Student: A lysine sits on a helix in the middle of this site, among aromatic and aliphatic side chains and close to a strand. The target is a bacterial antibiotic biosynthesis monooxygenase, and the binder is a nanobody.

The target sequence is MIVRISEIEVYPEYLEEYLKFAVEVAEDSVQKESGVVSIYPMMLISDNHQIRILEIYENQEAYKNHIASKHFQKYKQGTLHMVKSLNLVDTYQLSEENFKRIFKKSKSIK

The starting nanobody is QLQLVESGGGLVQAGGSLRLSCTASGFFDAMGWFRQGPGKEREFVASILGLGGRTNYADSVKGRFTISRDNAKNTLYLQMNSLKSEDTAVYYCAAVVQTSKPVLTKPSDYWYWGKGTRVTVSS

This is the structural model for those sequences.
Amino acid sequence: MIVRISEIEVYPEYLEEYLKFAVEVAEDSVQKESGVVSIYPMMLISDNHQIRILEIYENQEAYKNHIASKHFQKYKQGTLHMVKSLNLVDTYQLSEENFKRIFKKSKSIK
Amino acid sequence: QLQLVESGGGLVQAGGSLRLSCTASGFFDAMGWFRQGPGKEREFVASILGLGGRTNYADSVKGRFTISRDNAKNTLYLQMNSLKSEDTAVYYCAAVVQTSKPVLTKPSDYWYWGKGTRVTVSS
């Protein structure tokens, strides 16, 4: 299992547009790729130009397929000029066994 | 199905110039050129980052070669000037879709490779 945090700084003039791309690619990836466990975009409360994305892939092949996908390439192509900096922070999960016990399906919001 | 296709190789006299091109079918954070001469291992030539356009060169080509990219055409270039016989090699385009490494000089830094284009420098 690959667990990664992307740290992204976005130019101020592109923030609103970038968020649309980020939400779209996150949803497309999880829905279209069984090997994508999570793409969860977040924004720092203290600095709304700082994006954090929690990325979880089943394995290296799932990650390779993801970055070559049409929806990822659309995101990359569309946002290249909006991104001031990118930092890819590799991590490891503390317990592989507890993963299914701590990740739950979201409940419907009514 | 991301692909890299090199072109622009050929025969050139020492002291001459060539411009290599590499057309990419996708977008890459980093791209670079490697070469493999007769009886030699594949060696780093130059790299360029998508963010900020930072370049890096092997010492053997500094001041003679210039790497550049045209994001609108999705094309990587290598302008080779003052060519020497030791520049004779097959030149390979290489790329990686996502990276935050500041310097990418090893083949293992790149996940996608073209088939290469031959450059022959005659005396």

How does the nanobody meet that lysine?

Tutor: All the structures and outcomes here are computed, and none has been tested experimentally. Numbering runs sequentially along each chain, with no antibody scheme. The lysine is target Lys76, which forms a salt bridge with binder Asp29 and a hydrogen bond with binder Gln98. The binder's Leu2, Phe27, Val97 and Trp111 lie against the helical surface, while its Leu51 and Ser100 reach the strand.

Student: What happens on changing binder Phe27 to Trp?

Tutor: This is expected to enhance affinity, and the design becomes the running best. Trp27 keeps the backbone hydrogen bond to target Gln73 and the packing against Lys76 and Leu80, and also reaches Gln77. The larger ring probably covers more of the helix. Binder Gln98 gains contact with target Leu86 and Leu88, while binder Val97 loses target Phe72.

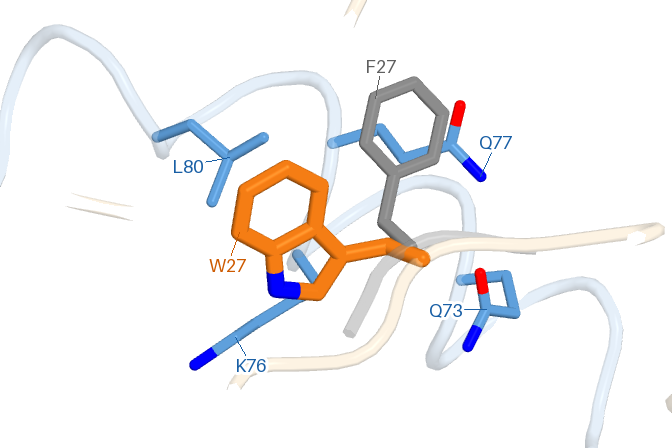
Phe27 to Trp, with the old side chain gray, the new one orange, and target Gln73, Lys76, Gln77 and Leu80 blue. Throughout, dashed lines are the polar contacts of just the one model drawn; the description keeps to bonds found in a majority of the models.

Student: With Trp27 in place, how about Leu51 to Arg?

Tutor: Predicted binding is about the same, so Leu stays. In the running best it only grazes target Leu80. Arg rests against target Val83 but brings its positive charge near Lys76, so packing and repulsion may cancel.

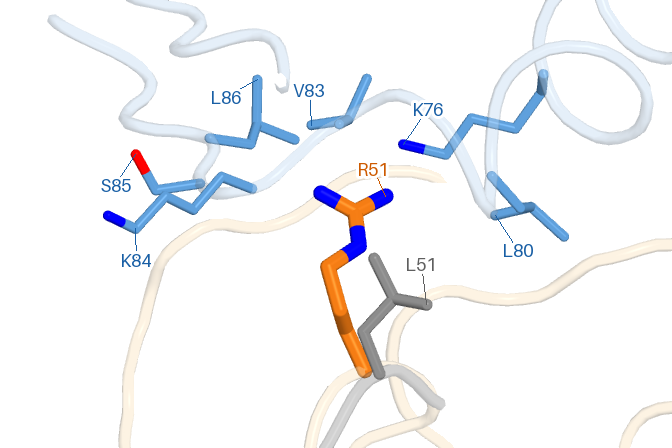
Leu51 to Arg, with target Lys76, Leu80 and Val83.

Student: What about Gly26 to Tyr, Thr99 to Lys and Ser100 to Asn together?

Tutor: That design is far less likely to bind, by the model. Gly26 and Thr99 hardly touch the target, whereas Ser100 lies against target Asn87 and Leu88 and hydrogen-bonds to the Leu88 backbone. The variant cannot be placed reliably, so the cause stays open.

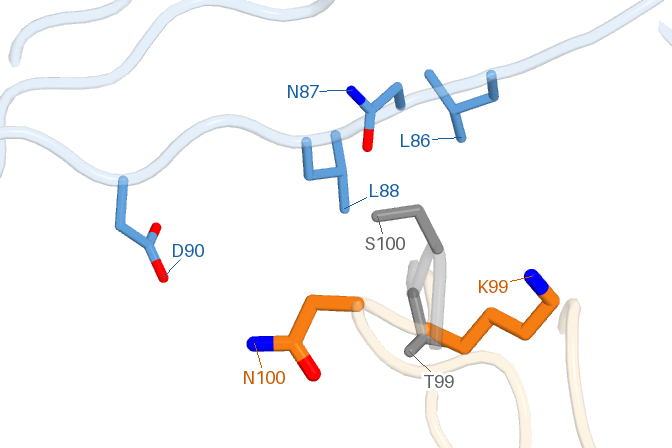
Ser100 to Asn and Thr99 to Lys, laid onto the earlier pose beside target Leu86, Asn87 and Leu88.

Student: And Trp27 to Phe, Gln98 to Asn and Trp111 to Asp?

Tutor: The combination is computed to be unfavorable. Phe27 keeps the contacts of Trp here. The shorter Asn98 still hydrogen-bonds to target Lys76 but loses Phe72, Leu86 and Leu88. Asp111 makes no lasting contact, where Trp covers target Gln60, Tyr63, Lys64 and Ile67. Lost packing at either position could contribute.

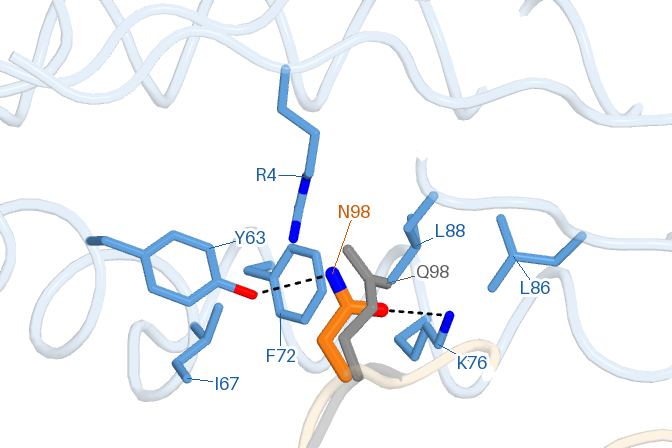
Gln98 to Asn, with target Phe72, Lys76, Leu86 and Leu88.

Student: Suppose Trp27 to Phe comes with Asp29 to Lys.

Tutor: The result is a much poorer predicted binder, with no dependable pose. It differs from the starting design only at position 29, which points to the charge reversal. Asp29 pairs with target Lys76, and a lysine would presumably repel that partner.

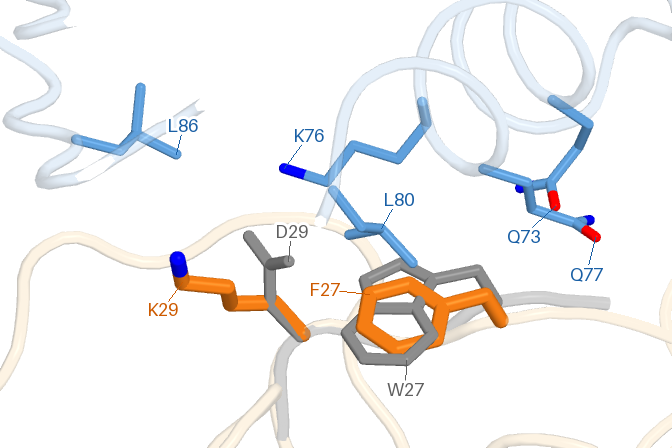
Trp27 to Phe and Asp29 to Lys, overlaid on the earlier pose near target Gln73, Lys76 and Leu80.

Student: How do Asp29 to Ser and Ser100 to Tyr fare?

Tutor: They are expected to reduce affinity greatly. Ser cannot form the salt bridge to target Lys76, and Tyr may be too bulky beside target Asn87 and Leu88. Both are inferences from the old contacts, since the variant's placement is uncertain.

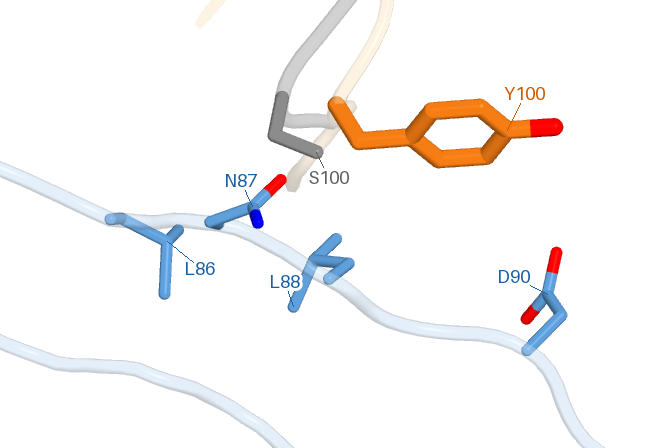
Ser100 to Tyr, set on the earlier pose by target Leu86, Asn87, Leu88 and Asp90.

Student: What of Trp27 to Ile, Leu51 to Ile and Thr99 to Arg?

Tutor: This design is far inferior by the score. Ile27 lacks the broad ring that covers target Lys76, Gln77 and Leu80, and Arg99 adds a long, charged chain where Thr just brushes target Leu86 and Leu88. Without a trustworthy pose, no single change can be blamed.

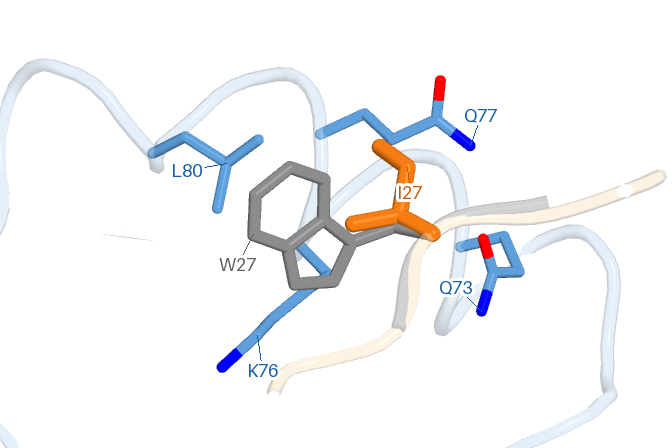
Trp27 to Ile, laid onto the earlier pose with target Gln73, Lys76, Gln77 and Leu80.

Student: Take Trp27 to Phe, Leu51 to Tyr and Ser100 to Phe.

Tutor: Together they are computed to be strongly unfavorable, and no clear binding arrangement emerges. The starting design accommodates Phe27, so suspicion falls on the other new rings, perhaps the one replacing the small Ser100 against the target strand.

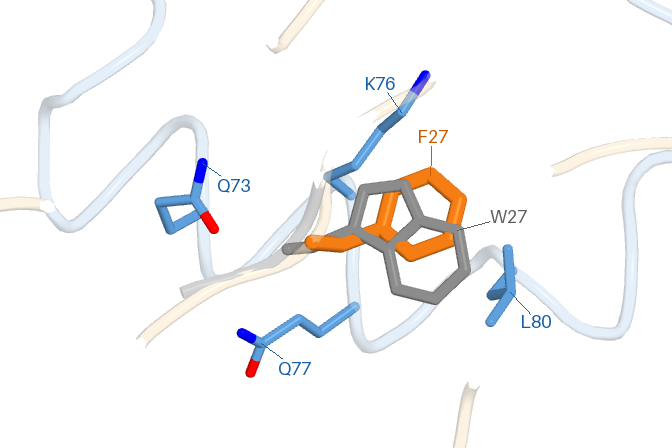
Trp27 to Phe, with target Gln73, Lys76, Gln77 and Leu80.

Student: What follows from Gly26 to Thr, Gln98 to Phe and Thr99 to Val?

Tutor: By the model, binding becomes much less likely. Of the three original residues, only Gln98 is well engaged, touching target Phe72, Leu86 and Leu88 while hydrogen-bonding to Lys76. A Phe side chain cannot make that bond. This may matter, though there is no reliable pose to confirm it.

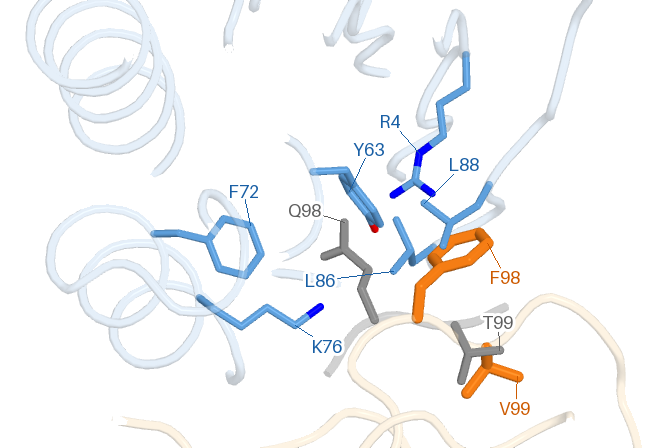
Gln98 to Phe and Thr99 to Val, overlaid on the earlier pose near target Phe72, Lys76, Leu86 and Leu88.

Student: And Trp27 to Gly, Ser100 to Ile and Trp111 to Asp?

Tutor: A large reduction in affinity is expected. The design removes both tryptophans from the target helices and puts a branched hydrophobic residue beside the strand. Any of these could explain why it finds no convincing position.

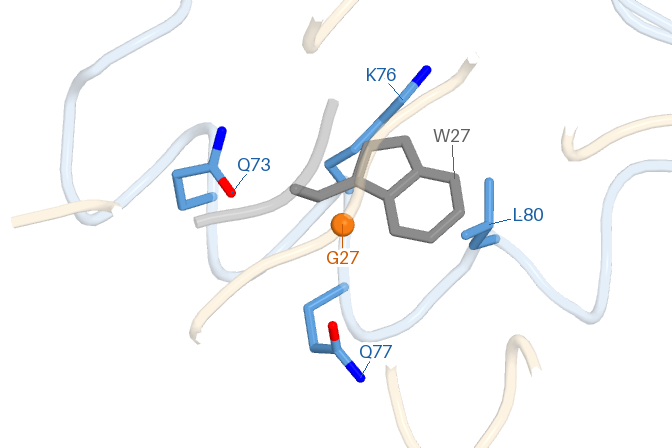
Trp27 to Gly, with target Gln73, Lys76, Gln77 and Leu80.

Student: What does Trp27 to His do alone?

Tutor: It gives a poorer predicted binder. His keeps the backbone bond to target Gln73 and the contacts with Lys76 and Leu80, but loses Gln77. Binder Gln98 also slips off target Leu86. As with the starting Phe, a smaller ring seems to cover this surface less well.

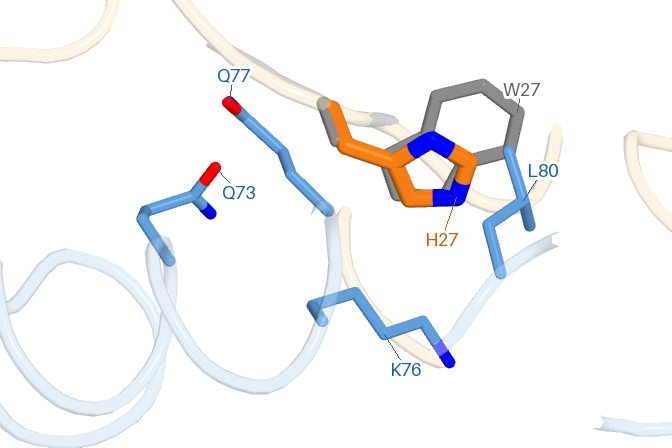
Trp27 to His, beside target Gln73, Lys76, Gln77 and Leu80.

Student: How about Leu51 to Met, Gln98 to Glu and Ser100 to Trp?

Tutor: By the score, this is greatly inferior. Yet Met51 meets target Leu80, and Glu98 forms a salt bridge with target Lys76 and a hydrogen bond to Tyr63, though it loses Leu86. Trp100 still touches target Leu88 but gives up Asn87 and the bond to the Leu88 backbone. That loss may outweigh the gains, but the contacts do not settle it.

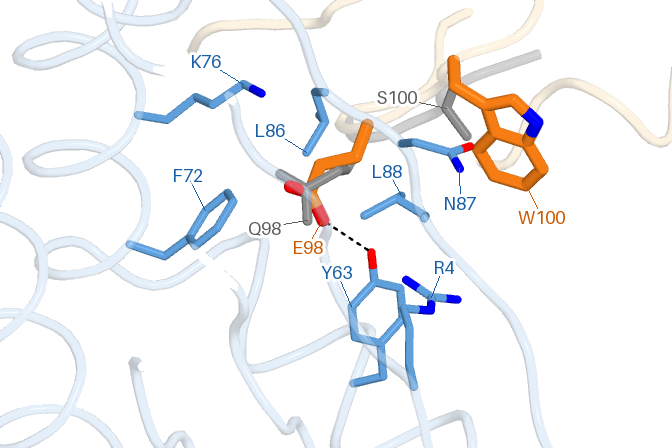
Gln98 to Glu and Ser100 to Trp, with target Tyr63, Lys76, Asn87 and Leu88.

Student: Consider Trp27 to Val, Trp111 to Tyr and Tyr112 to Pro.

Tutor: Expected affinity is essentially unchanged, and the running best stands. Val27 loses target Leu80 but keeps Gln73, Lys76 and Gln77. Tyr111 retains only target Lys64, and Pro112 has no stable contact. Binder Val97 regains target Phe72, but the contacts do not really explain why so much lost packing is tolerated.

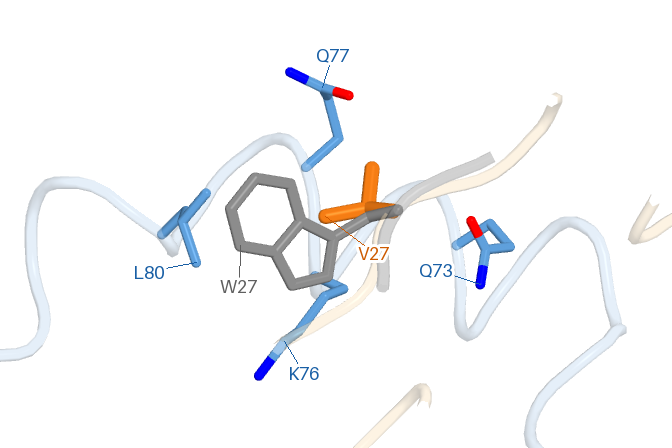
Trp27 to Val, with target Gln73, Lys76, Gln77 and Leu80.

Student: What about Ser100 to Asp with Tyr112 to Phe?

Tutor: The pair is computed to be favorable, and both changes enter the running best. Asp100, short and polar like Ser, preserves the packing on target Asn87 and Leu88 and the bond to the Leu88 backbone. Phe112 settles against target Lys64, which Tyr only skims. Binder Val97 picks up target Phe72, and binder Trp111 gains a backbone hydrogen bond to target Lys64 while losing Ile67. Neither change can take the credit alone.

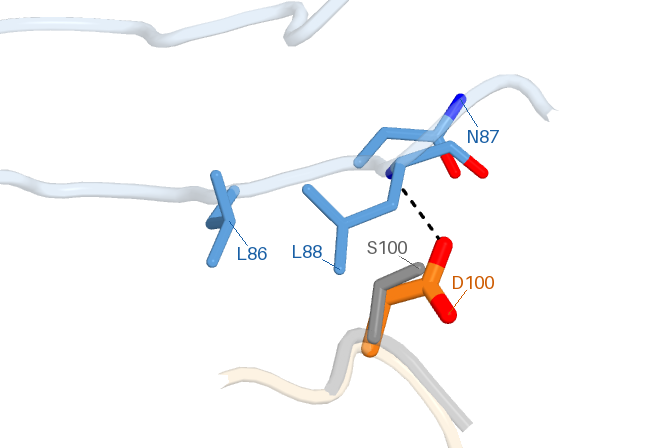
Ser100 to Asp, with target Leu86, Asn87 and Leu88.

Student: From there, what do Asp100 to Ser, Trp111 to Asp and Phe112 to Tyr do?

Tutor: They make binding less likely, by the model. Ser100 still bonds to the target strand, but Tyr112 loosens from target Lys64, and Asp111 scarcely reaches the helix where Trp covers target Gln60, Tyr63 and Lys64. Since the design also undoes the previous pair of changes, the cost of Asp111 itself is unclear.

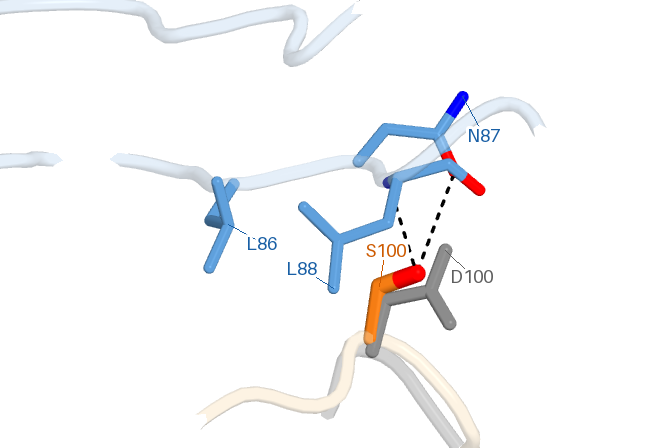
Asp100 to Ser, beside target Leu86, Asn87 and Leu88.

Student: And Gly26 to Met with Asp100 to Tyr?

Tutor: That is a far poorer predicted binder, with no settled pose. Met adds bulk where Gly lightly touches target Gln73 and Gln77, and Tyr replaces a compact partner of the target Leu88 backbone. A poor fit for rings at position 100 would agree with the earlier designs, although each has other changes too.

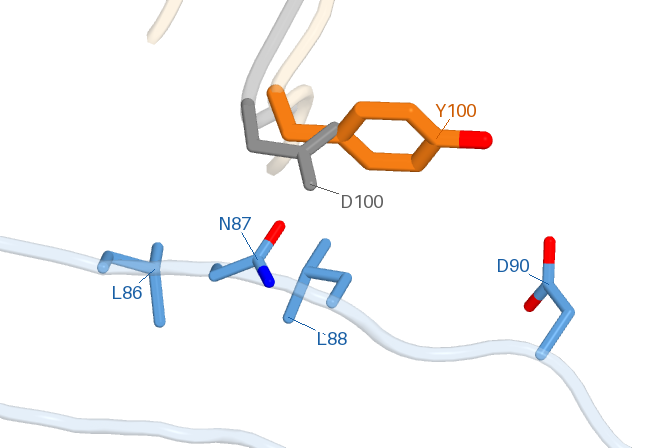
Asp100 to Tyr, laid onto the earlier pose by target Leu86, Asn87, Leu88 and Asp90.

Student: What happens with Gly50 to Leu, Leu51 to Arg and Phe112 to Tyr?

Tutor: This design is superior by the score and becomes the running best. Leu50 makes a hydrophobic contact with target Leu80, where Gly has no steady partner. Arg51 again lies against target Val83, near the like charge of Lys76, and Tyr112 eases off target Lys64. Binder Val97 gains a backbone hydrogen bond to target Lys76, while binder Trp111 regains target Ile67 but loses Gln60 and its bond to Lys64. Arg51 alone makes little difference in the earlier design, so Leu50 is a plausible contributor, though it is never isolated.

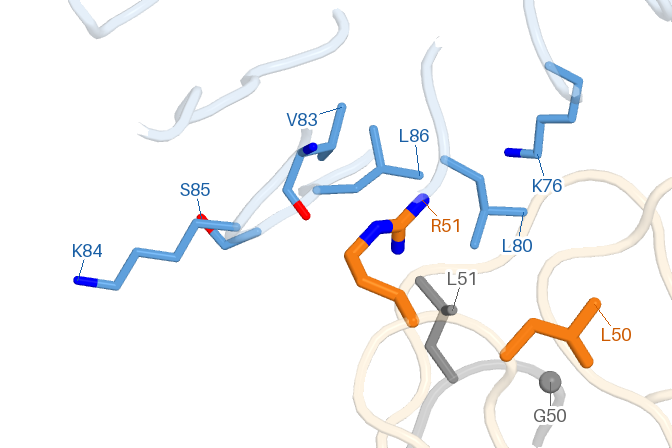
Leu51 to Arg and Gly50 to Leu, with target Lys76, Leu80 and Val83.

Student: Which design is best overall?

Tutor: That one, a far better predicted binder than the start, with a confidently modelled interface. It carries Phe27 to Trp, Gly50 to Leu, Leu51 to Arg and Ser100 to Asp.

Its sequence is QLQLVESGGGLVQAGGSLRLSCTASGWFDAMGWFRQGPGKEREFVASILLRGGRTNYADSVKGRFTISRDNAKNTLYLQMNSLKSEDTAVYYCAAVVQTDKPVLTKPSDYWYWGKGTRVTVSS

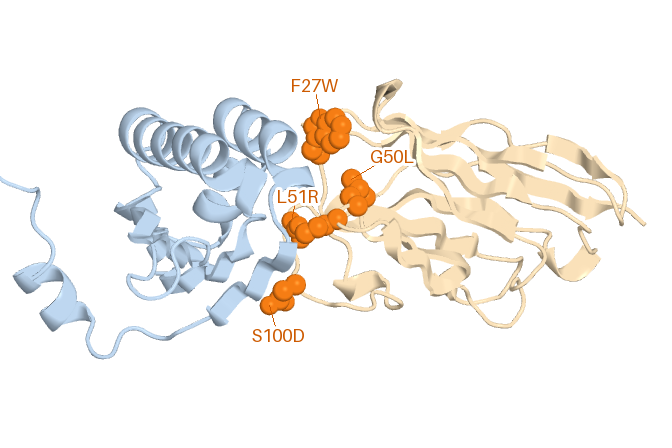
The whole final complex, with the target pale blue, the binder pale orange, and side chains that differ from the start as orange spheres.

Student: So what does this target want from a binder?

Tutor: The predictions favor surrounding target Lys76 with an acidic residue at binder position 29 and a hydrogen-bonding Gln at 98, long enough to reach target Phe72 as well. On the helices they favor hydrophobic cover from binder Trp27, Val97 and Trp111, probably helped by Leu50 against target Leu80. Trp outranks Phe and His at 27, although Val27 with Tyr111 and Pro112 is tolerated. At the strand they favor a small polar residue at 100, Asp or Ser, bonded to the target Leu88 backbone, while 51 accepts Leu or Arg.

The clearest thing to avoid is a positive charge at 29. Designs with bulky or hydrophobic residues at 100, Asp at 111, or replacements at 26 or 99 are also disfavored, though that evidence comes only from combined changes.